Student: The target is a bacterial NUDIX hydrolase: MTKKSAGLLMYRTQNHRLEVLLVHSGGPYWANRRWQAWTIPKGEIFPGEDTFEAAKREFFEETGQTPVGDFRPLQPVRQAGGKLVYAWAFEGNFNPAALRSNTFLLEWPPHSGVLKEFPEVDQAAWFELEEARKRIIKAQGQFLDQLVQVLDQVPLA

The starting minibinder is: DPEEEIDSILFEFFEDDPALQSYLPVLPKEALEMYKKDPSPESFEKIREYLQKEKKKLEEERKKKQ

Here is the predicted structure of the unmutated complex.
């Protein structure tokens, strides 16, 4: 069965450079993984939940910040395992030091019988696009491509 | 790089169920090779089912030792 997630791509301009907010997955196996280990803030869509509302809920759960602003839908991205990720882009700012996260229990060390608590996301950071492309899960690079296209298009209004 | 591609796929898998990270060392290379040959949602779900079964098996073994 295909899993579905929803998330938000928060962007900002700092010193004339476009940056995006990514979060790093928690747990001891990923703690030192630097490349293709970051994702937009996202999570599972609950049964009956509106996809956009899920994206906003997950962003709040991971950052503690209610997302506000003008949201632009992106085309969904299919990840390697078949998961479909819906996303919206919006302009905003966030202090990565304010990251908060739900936790999960993991047996650590392996086969020890000892359960330890880990954050689901353990770091947030702003990345310029070139660095973001190296950090983000490979399939989600499509969100970065779409963001550039959306921002390059100036409406005649 | 195929090794980095496999690691990226595993990362996405455990992103959905991070508690299964404890069972990554018990995943047989055979199962990874099957997924590598047919990277599909069906193959991905077989790996998930395998890890869930291994989790239950090890948890039951741990209870018997207590």
């Amino acid at each position: 069965m295909t899993k579905k997630s929803a998330g938000l791509l928060m962007y900002r301009t700092q010193n004339h450079r476009l940056e995006v907010l990514l979060v790093h997955s928690g747990g001891p196996y990923w703690a030192n993984r630097r490349w293709q280990a970051w994702t937009i803030p996202k999570g599972e869509i609950f049964p009956g939940e509106d996809t956009f509302e899920a994206a906003k809920r997950e962003f709040f759960e991971e950052t503690g910040q209610t997302p506000v602003g003008d949201f632009r839908p992106l085309q969904p991205v299919r990840q390697a395992g078949g998961k479909l990720v819906y996303a919206w882009a919006f302009e905003g700012n966030f202090n990565p030091a304010a990251l908060r996260s739900n936790t999960f229990l993991l047996e650590w060390p392996p086969h020890s019988g000892v359960l330890k608590e880990f954050p689901e996301v353990d770091q947030a950071a702003w990345f310029e696009l070139e660095e973001a492309r190296k950090r983000i899960i490979k399939a989600q690079g499509q969100f970065l491509d779409q963001l550039v296209q959306v921002l390059d298009q100036v409406p005649l209004a | 790089d195929p090794e980095e591609e496999i690691d990226s796929i595993l990362f996405e898998f455990f992103e959905d169920d991070p508690a299964l990270q404890s069972y990554l060392p018990v995943l047989p290379k055979e199962a990874l090779e099957m997924y590598k040959k047919d990277p599909s949602p069906e193959s991905f779900e077989k790996i998930r089912e395998y890890l869930q079964k291994e989790k239950k098996k090890l948890e039951e073994e741990r209870k018997k030792k207590q």

Tutor: Every structure and binding outcome here is predicted by computation rather than measured.

Student: What does the first trial, F11L in the binder's helix 1, do?

Tutor: It ranks about level with the start, which stays the current lead. F11 rests against the target's S25, W30, A37 and I137. Leucine keeps the hydrophobic character, but this variant cannot be placed reliably, so whether it fills the same space is unknown.

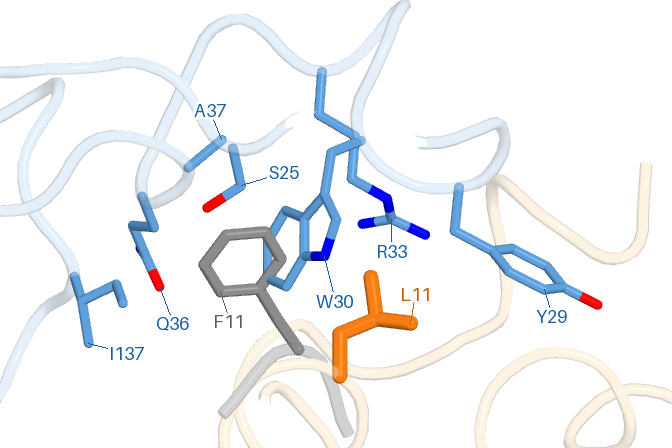
F11L near target S25, W30, A37 and I137, with the old side chain gray, the new one orange and target residues blue. These views use one predicted model apiece and draw its polar contacts as dashes; only those that persist from model to model count as bonds in the text.

Student: How about E15K with L24D?

Tutor: The pair ranks lower. E15 in helix 1 forms salt bridges with target K42 and K83, and L24 in helix 2 touches target Y29. The variant's placement is uncertain. A positive charge facing lysines could hurt, as could an acid beside an aromatic ring.

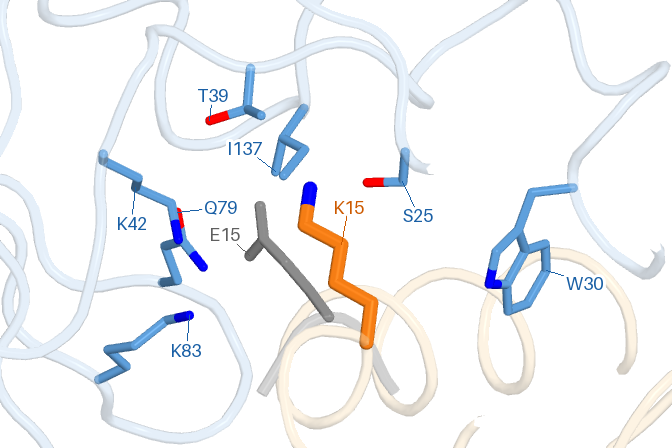
E15K with target K42, Q79, K83 and I137.

Student: And A19Q, in helix 2?

Tutor: That gives a better predicted binder and becomes the current lead. Alanine only grazes target F104, L105 and L106. Glutamine lies against target L106 and E107 and hydrogen-bonds to the E107 backbone, so its longer reach may be what helps.

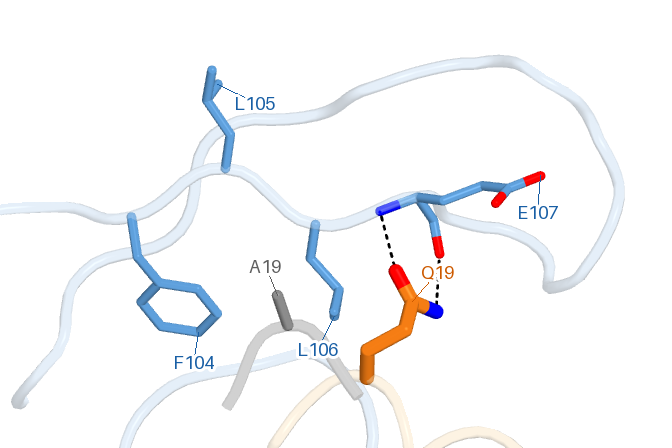
A19Q beside target F104, L105, L106 and E107.

Student: What happens with E15L?

Tutor: It ranks lower and is dropped. In the current lead, E15 pairs with target K42 and K83 and hydrogen-bonds to Q79. No dependable binding arrangement emerges with leucine, which probably suits these polar neighbors badly.

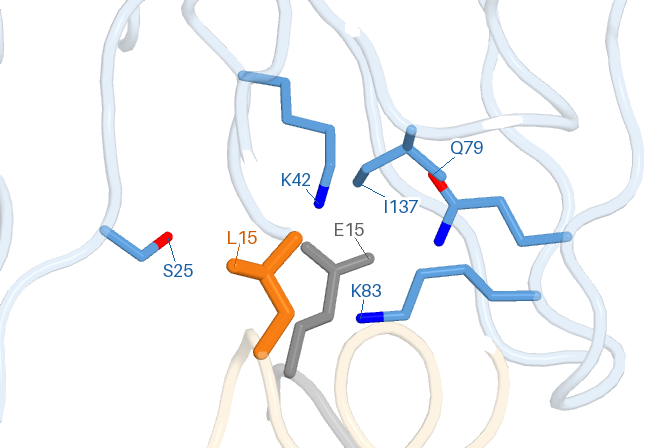
E15L among target K42, Q79, K83 and I137.

Student: What about R62M, in helix 3?

Tutor: The ranking is essentially unchanged, and R62 stays. Arginine makes a salt bridge with target E107 and touches G113, while methionine hardly reaches either. That salt bridge therefore seems dispensable.

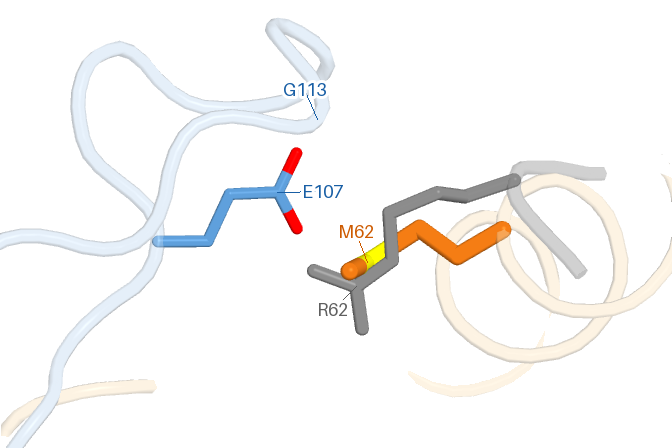
R62M near target E107 and G113.

Student: And D7P together with R62Y?

Tutor: This is a poorer predicted binder. D7 in helix 1 touches and hydrogen-bonds to target Q36, and R62 pairs with target E107, but the new residues' contacts are uncertain. Proline lacks the backbone hydrogen a helix uses, making it a suspect, though the trial doesn't separate the edits.

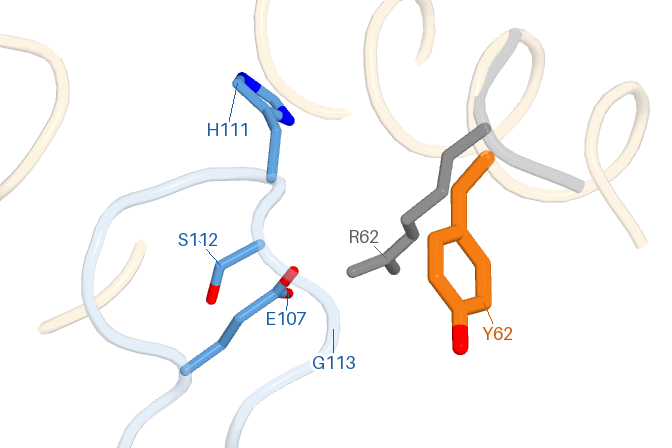
R62Y with target E107, H111, S112 and G113.

Student: How does Q19M fare?

Tutor: It ranks about the same, so Q19 is kept. Methionine only brushes target L106 and loses the bond to the E107 backbone, while binder R62 leaves target G113. That hydrogen bond alone is thus unlikely to explain glutamine's advantage over alanine.

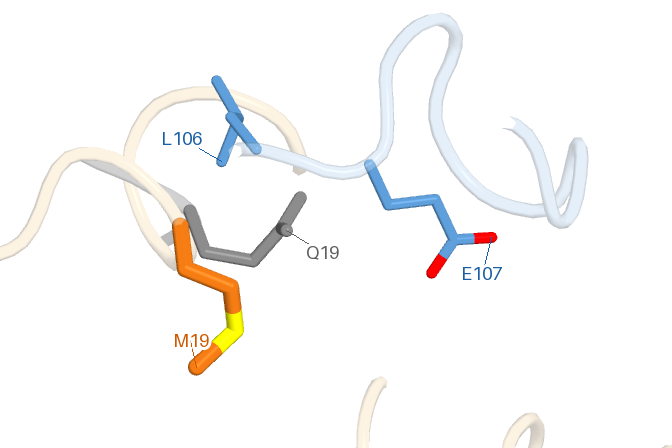
Q19M beside target L106 and E107.

Student: What does E59V do?

Tutor: It ranks higher and is carried forward. E59 in helix 3 sits near the target's similarly negative E107, whereas valine makes no lasting contact, suggesting relief from repulsion. Binder Q21 also trades its hydrogen bond to target W30 for bonds to the G26 and Y29 backbone and contact with G27. Binder P25 and L58 lose touch with target Y29 and H111, respectively.

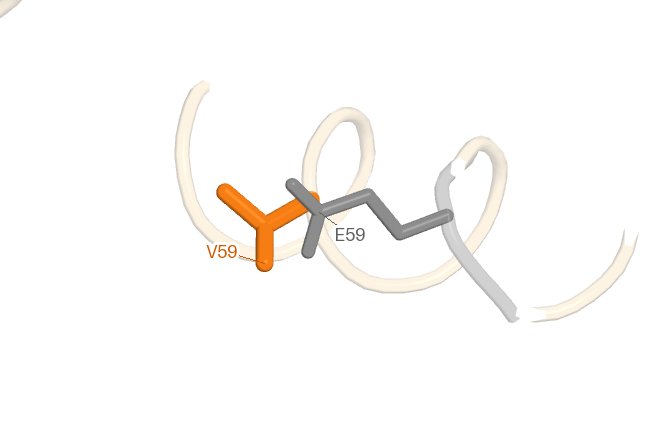
E59V, with no target residue near enough to show.

Student: What about S8A plus S22N?

Tutor: Together they make a better predicted binder, now the current lead. In helix 1, A8 settles against target Q36, which serine scarcely meets. In helix 2, N22 keeps serine's bond to the target E107 backbone and contact with P110, and adds L106 and W108. Binder D16 also gains a salt bridge with target K42. A closer fit may explain the gain, but neither edit can be credited alone.

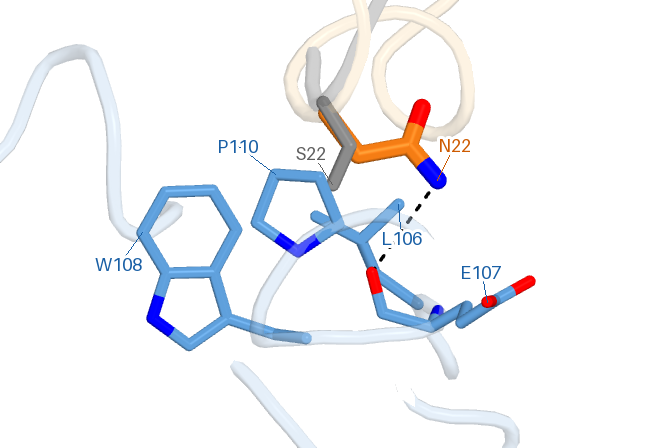
S22N among target L106, E107, W108 and P110.

Student: And Q21H?

Tutor: The design ranks lower. From helix 2, Q21 hydrogen-bonds to the backbone of target G26 and Y29 and nestles against G27, Y29 and W30. Histidine only skims the area, probably because its rigid ring cannot reproduce the geometry of glutamine's flexible amide.

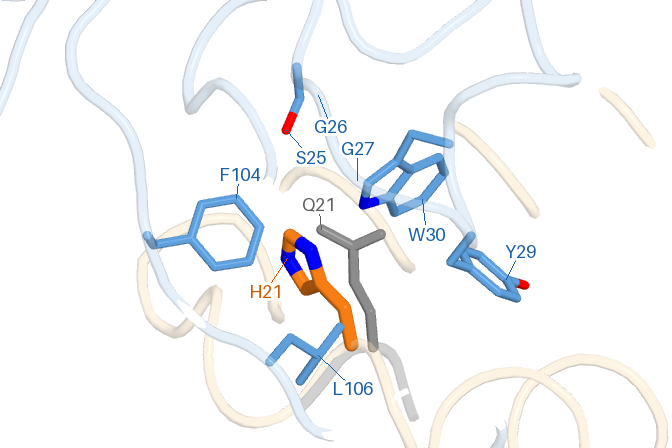
Q21H near target G26, G27, Y29 and W30.

Student: What comes of E15S?

Tutor: It ranks roughly even, and E15 stays. Serine gives up both salt bridges but hydrogen-bonds to target K42, while the binder's E12 backbone and D16 gain bonds to target Q79 and S5, respectively. Given leucine's result, polarity may matter more here than negative charge.

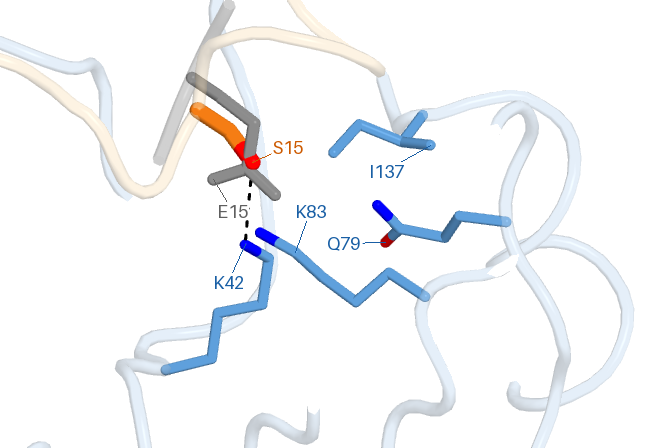
E15S with target K42, Q79, K83 and I137.

Student: How about N22D?

Tutor: It is a far poorer predicted binder. Asparagine's backbone bond to target E107 and packing against L106, W108 and P110 give way to glancing contact with Y29 and P110. Aspartate has a similar shape, but its side chain cannot donate a hydrogen bond, and its charge may repel E107.

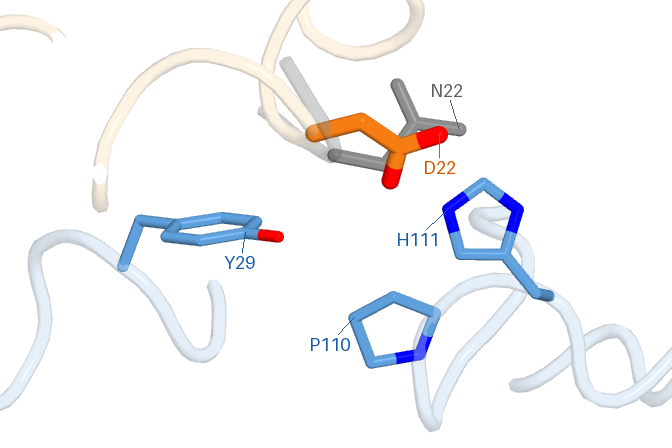
N22D near target Y29, P110 and H111.

Student: And P18V, in helix 2?

Tutor: Valine ranks lower. Both residues lean on target F104, so that contact doesn't explain it. Elsewhere, binder L10 loses target Y29 and W30, and binder Q21 loses its bond to target G26. Proline's rigidity may help position the helix.

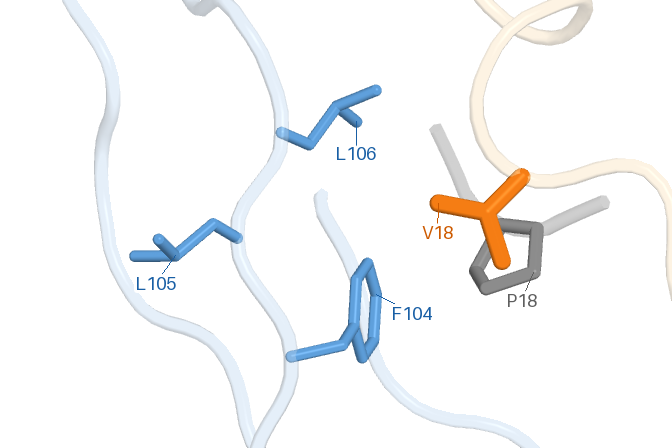
P18V beside target F104, L105 and L106.

Student: What does D7Y do?

Tutor: The ranking holds steady, so D7 remains. Aspartate now has a salt bridge with target R33 and touches Q36. Tyrosine hydrogen-bonds to R33 and lies against Y29, R33 and Q36, apparently an even trade of charge pairing for packing.

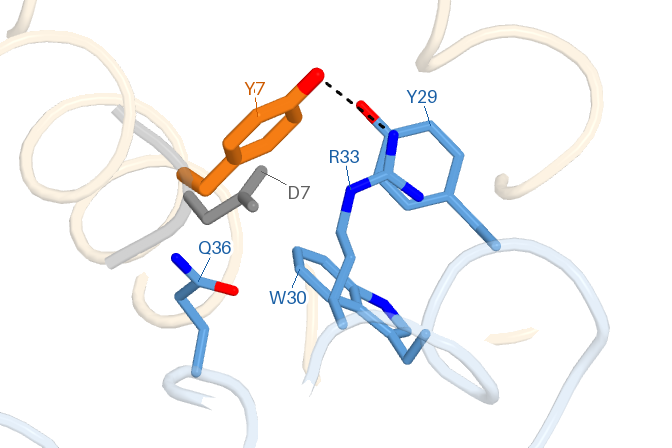
D7Y among target Y29, W30, R33 and Q36.

Student: What about D16F with L24E?

Tutor: That combination ranks far lower. D16, in a binder loop, pairs with target K42 and K83, and L24 covers target Y29 and W30. The variant has no trustworthy placement. Removing an acid from the lysines and adding one by the aromatic rings could both be costly.

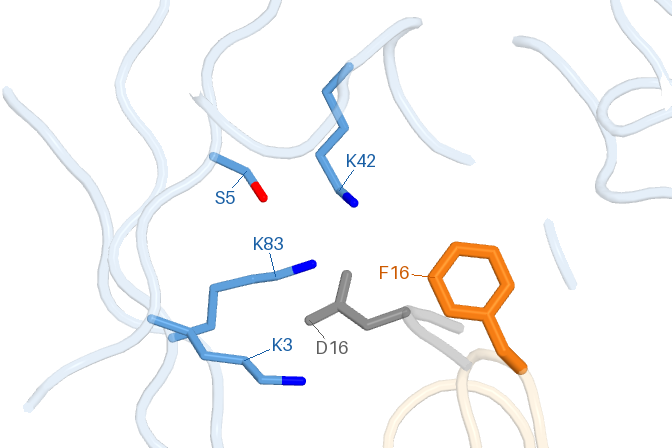
D16F with target K3, S5, K42 and K83.

Student: How does Q21N turn out?

Tutor: It yields a poorer predicted binder. Asparagine keeps the amide but is one carbon shorter, and it touches target L106 instead of bonding to the G26 and Y29 backbone. Taken with histidine, this suggests that both reach and shape matter.

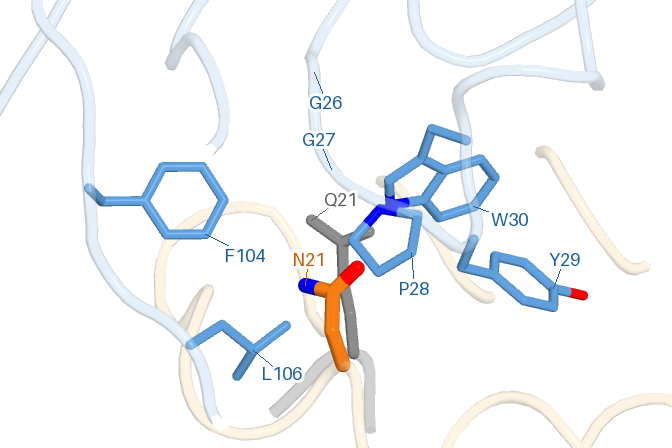
Q21N near target G26, Y29, W30 and L106.

Student: And L24S?

Tutor: This edit ranks far lower. Leucine sits against target Y29 and W30, whereas serine holds no stable contact, and binder L10 loses both rings too. Hydrophobic bulk here seems to anchor the interface, which also fits the paired trials containing L24D and L24E.

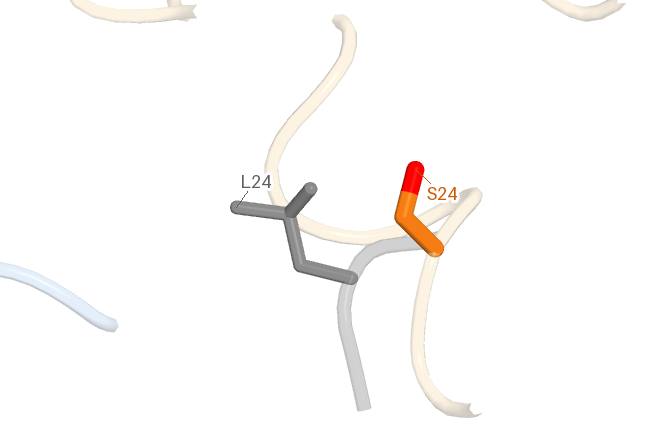
L24S, with no target residue close enough to appear.

Student: What happens with P28H, in the binder's helix 2?

Tutor: It is a far better predicted binder and becomes the current lead. Proline presses on target Y29 and histidine hardly touches it, so direct contact doesn't explain the gain. Binder D7 gains target Y29 and W30 and binder P25 regains Y29, while binder E4 loses target W35. Removing a proline may let the helix seat its neighbors better.

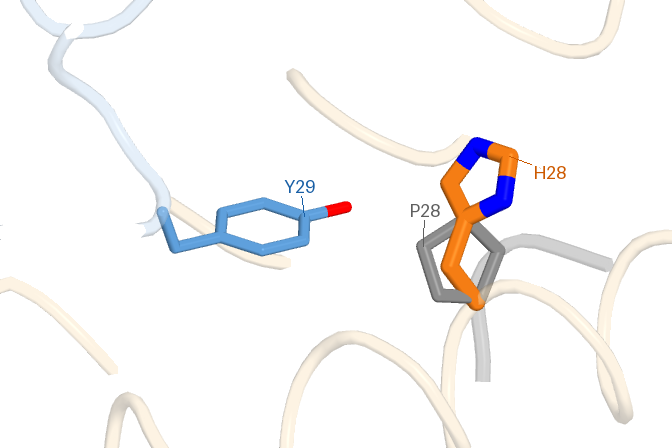
P28H beside target Y29.

Student: Which design ranks highest overall?

Tutor: The one carrying S8A, A19Q, S22N, P28H and E59V. It ranks far higher than the start and has a confidently predicted interface. Its sequence is: DPEEEIDAILFEFFEDDPQLQNYLPVLHKEALEMYKKDPSPESFEKIREYLQKEKKKLVEERKKKQ

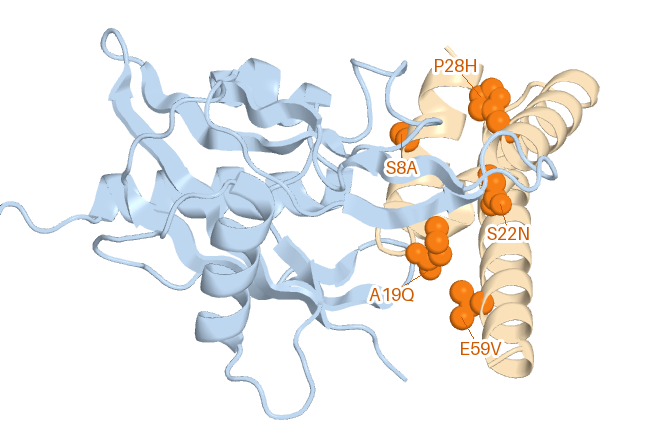
The final complex, with the target pale blue, the binder pale orange and side chains that differ from the start as orange spheres.

Student: So what does this target want from a binder?

Tutor: The predictions favor covering target Y29 and W30, with hydrophobic L24 against the rings and glutamine at binder position 21 bonding to the nearby backbone. Binder F11 adds packing at W30, though leucine ranks similarly. Along the target stretch from F104 to P110, they favor proline at binder position 18 and neutral asparagine at 22, with a longer side chain such as glutamine or methionine at 19. Binder E15 and D16 meet target K42 and K83, although serine also serves at 15.

In the binder, the predictions also prefer histidine to proline at 28 and valine to glutamate at 59. They argue against an acid at 22, leucine at 15, histidine or asparagine at 21 and a small polar residue at 24. Proline at 7, lysine at 15, phenylalanine at 16 and acids at 24 are suspect too, but appear only in paired edits.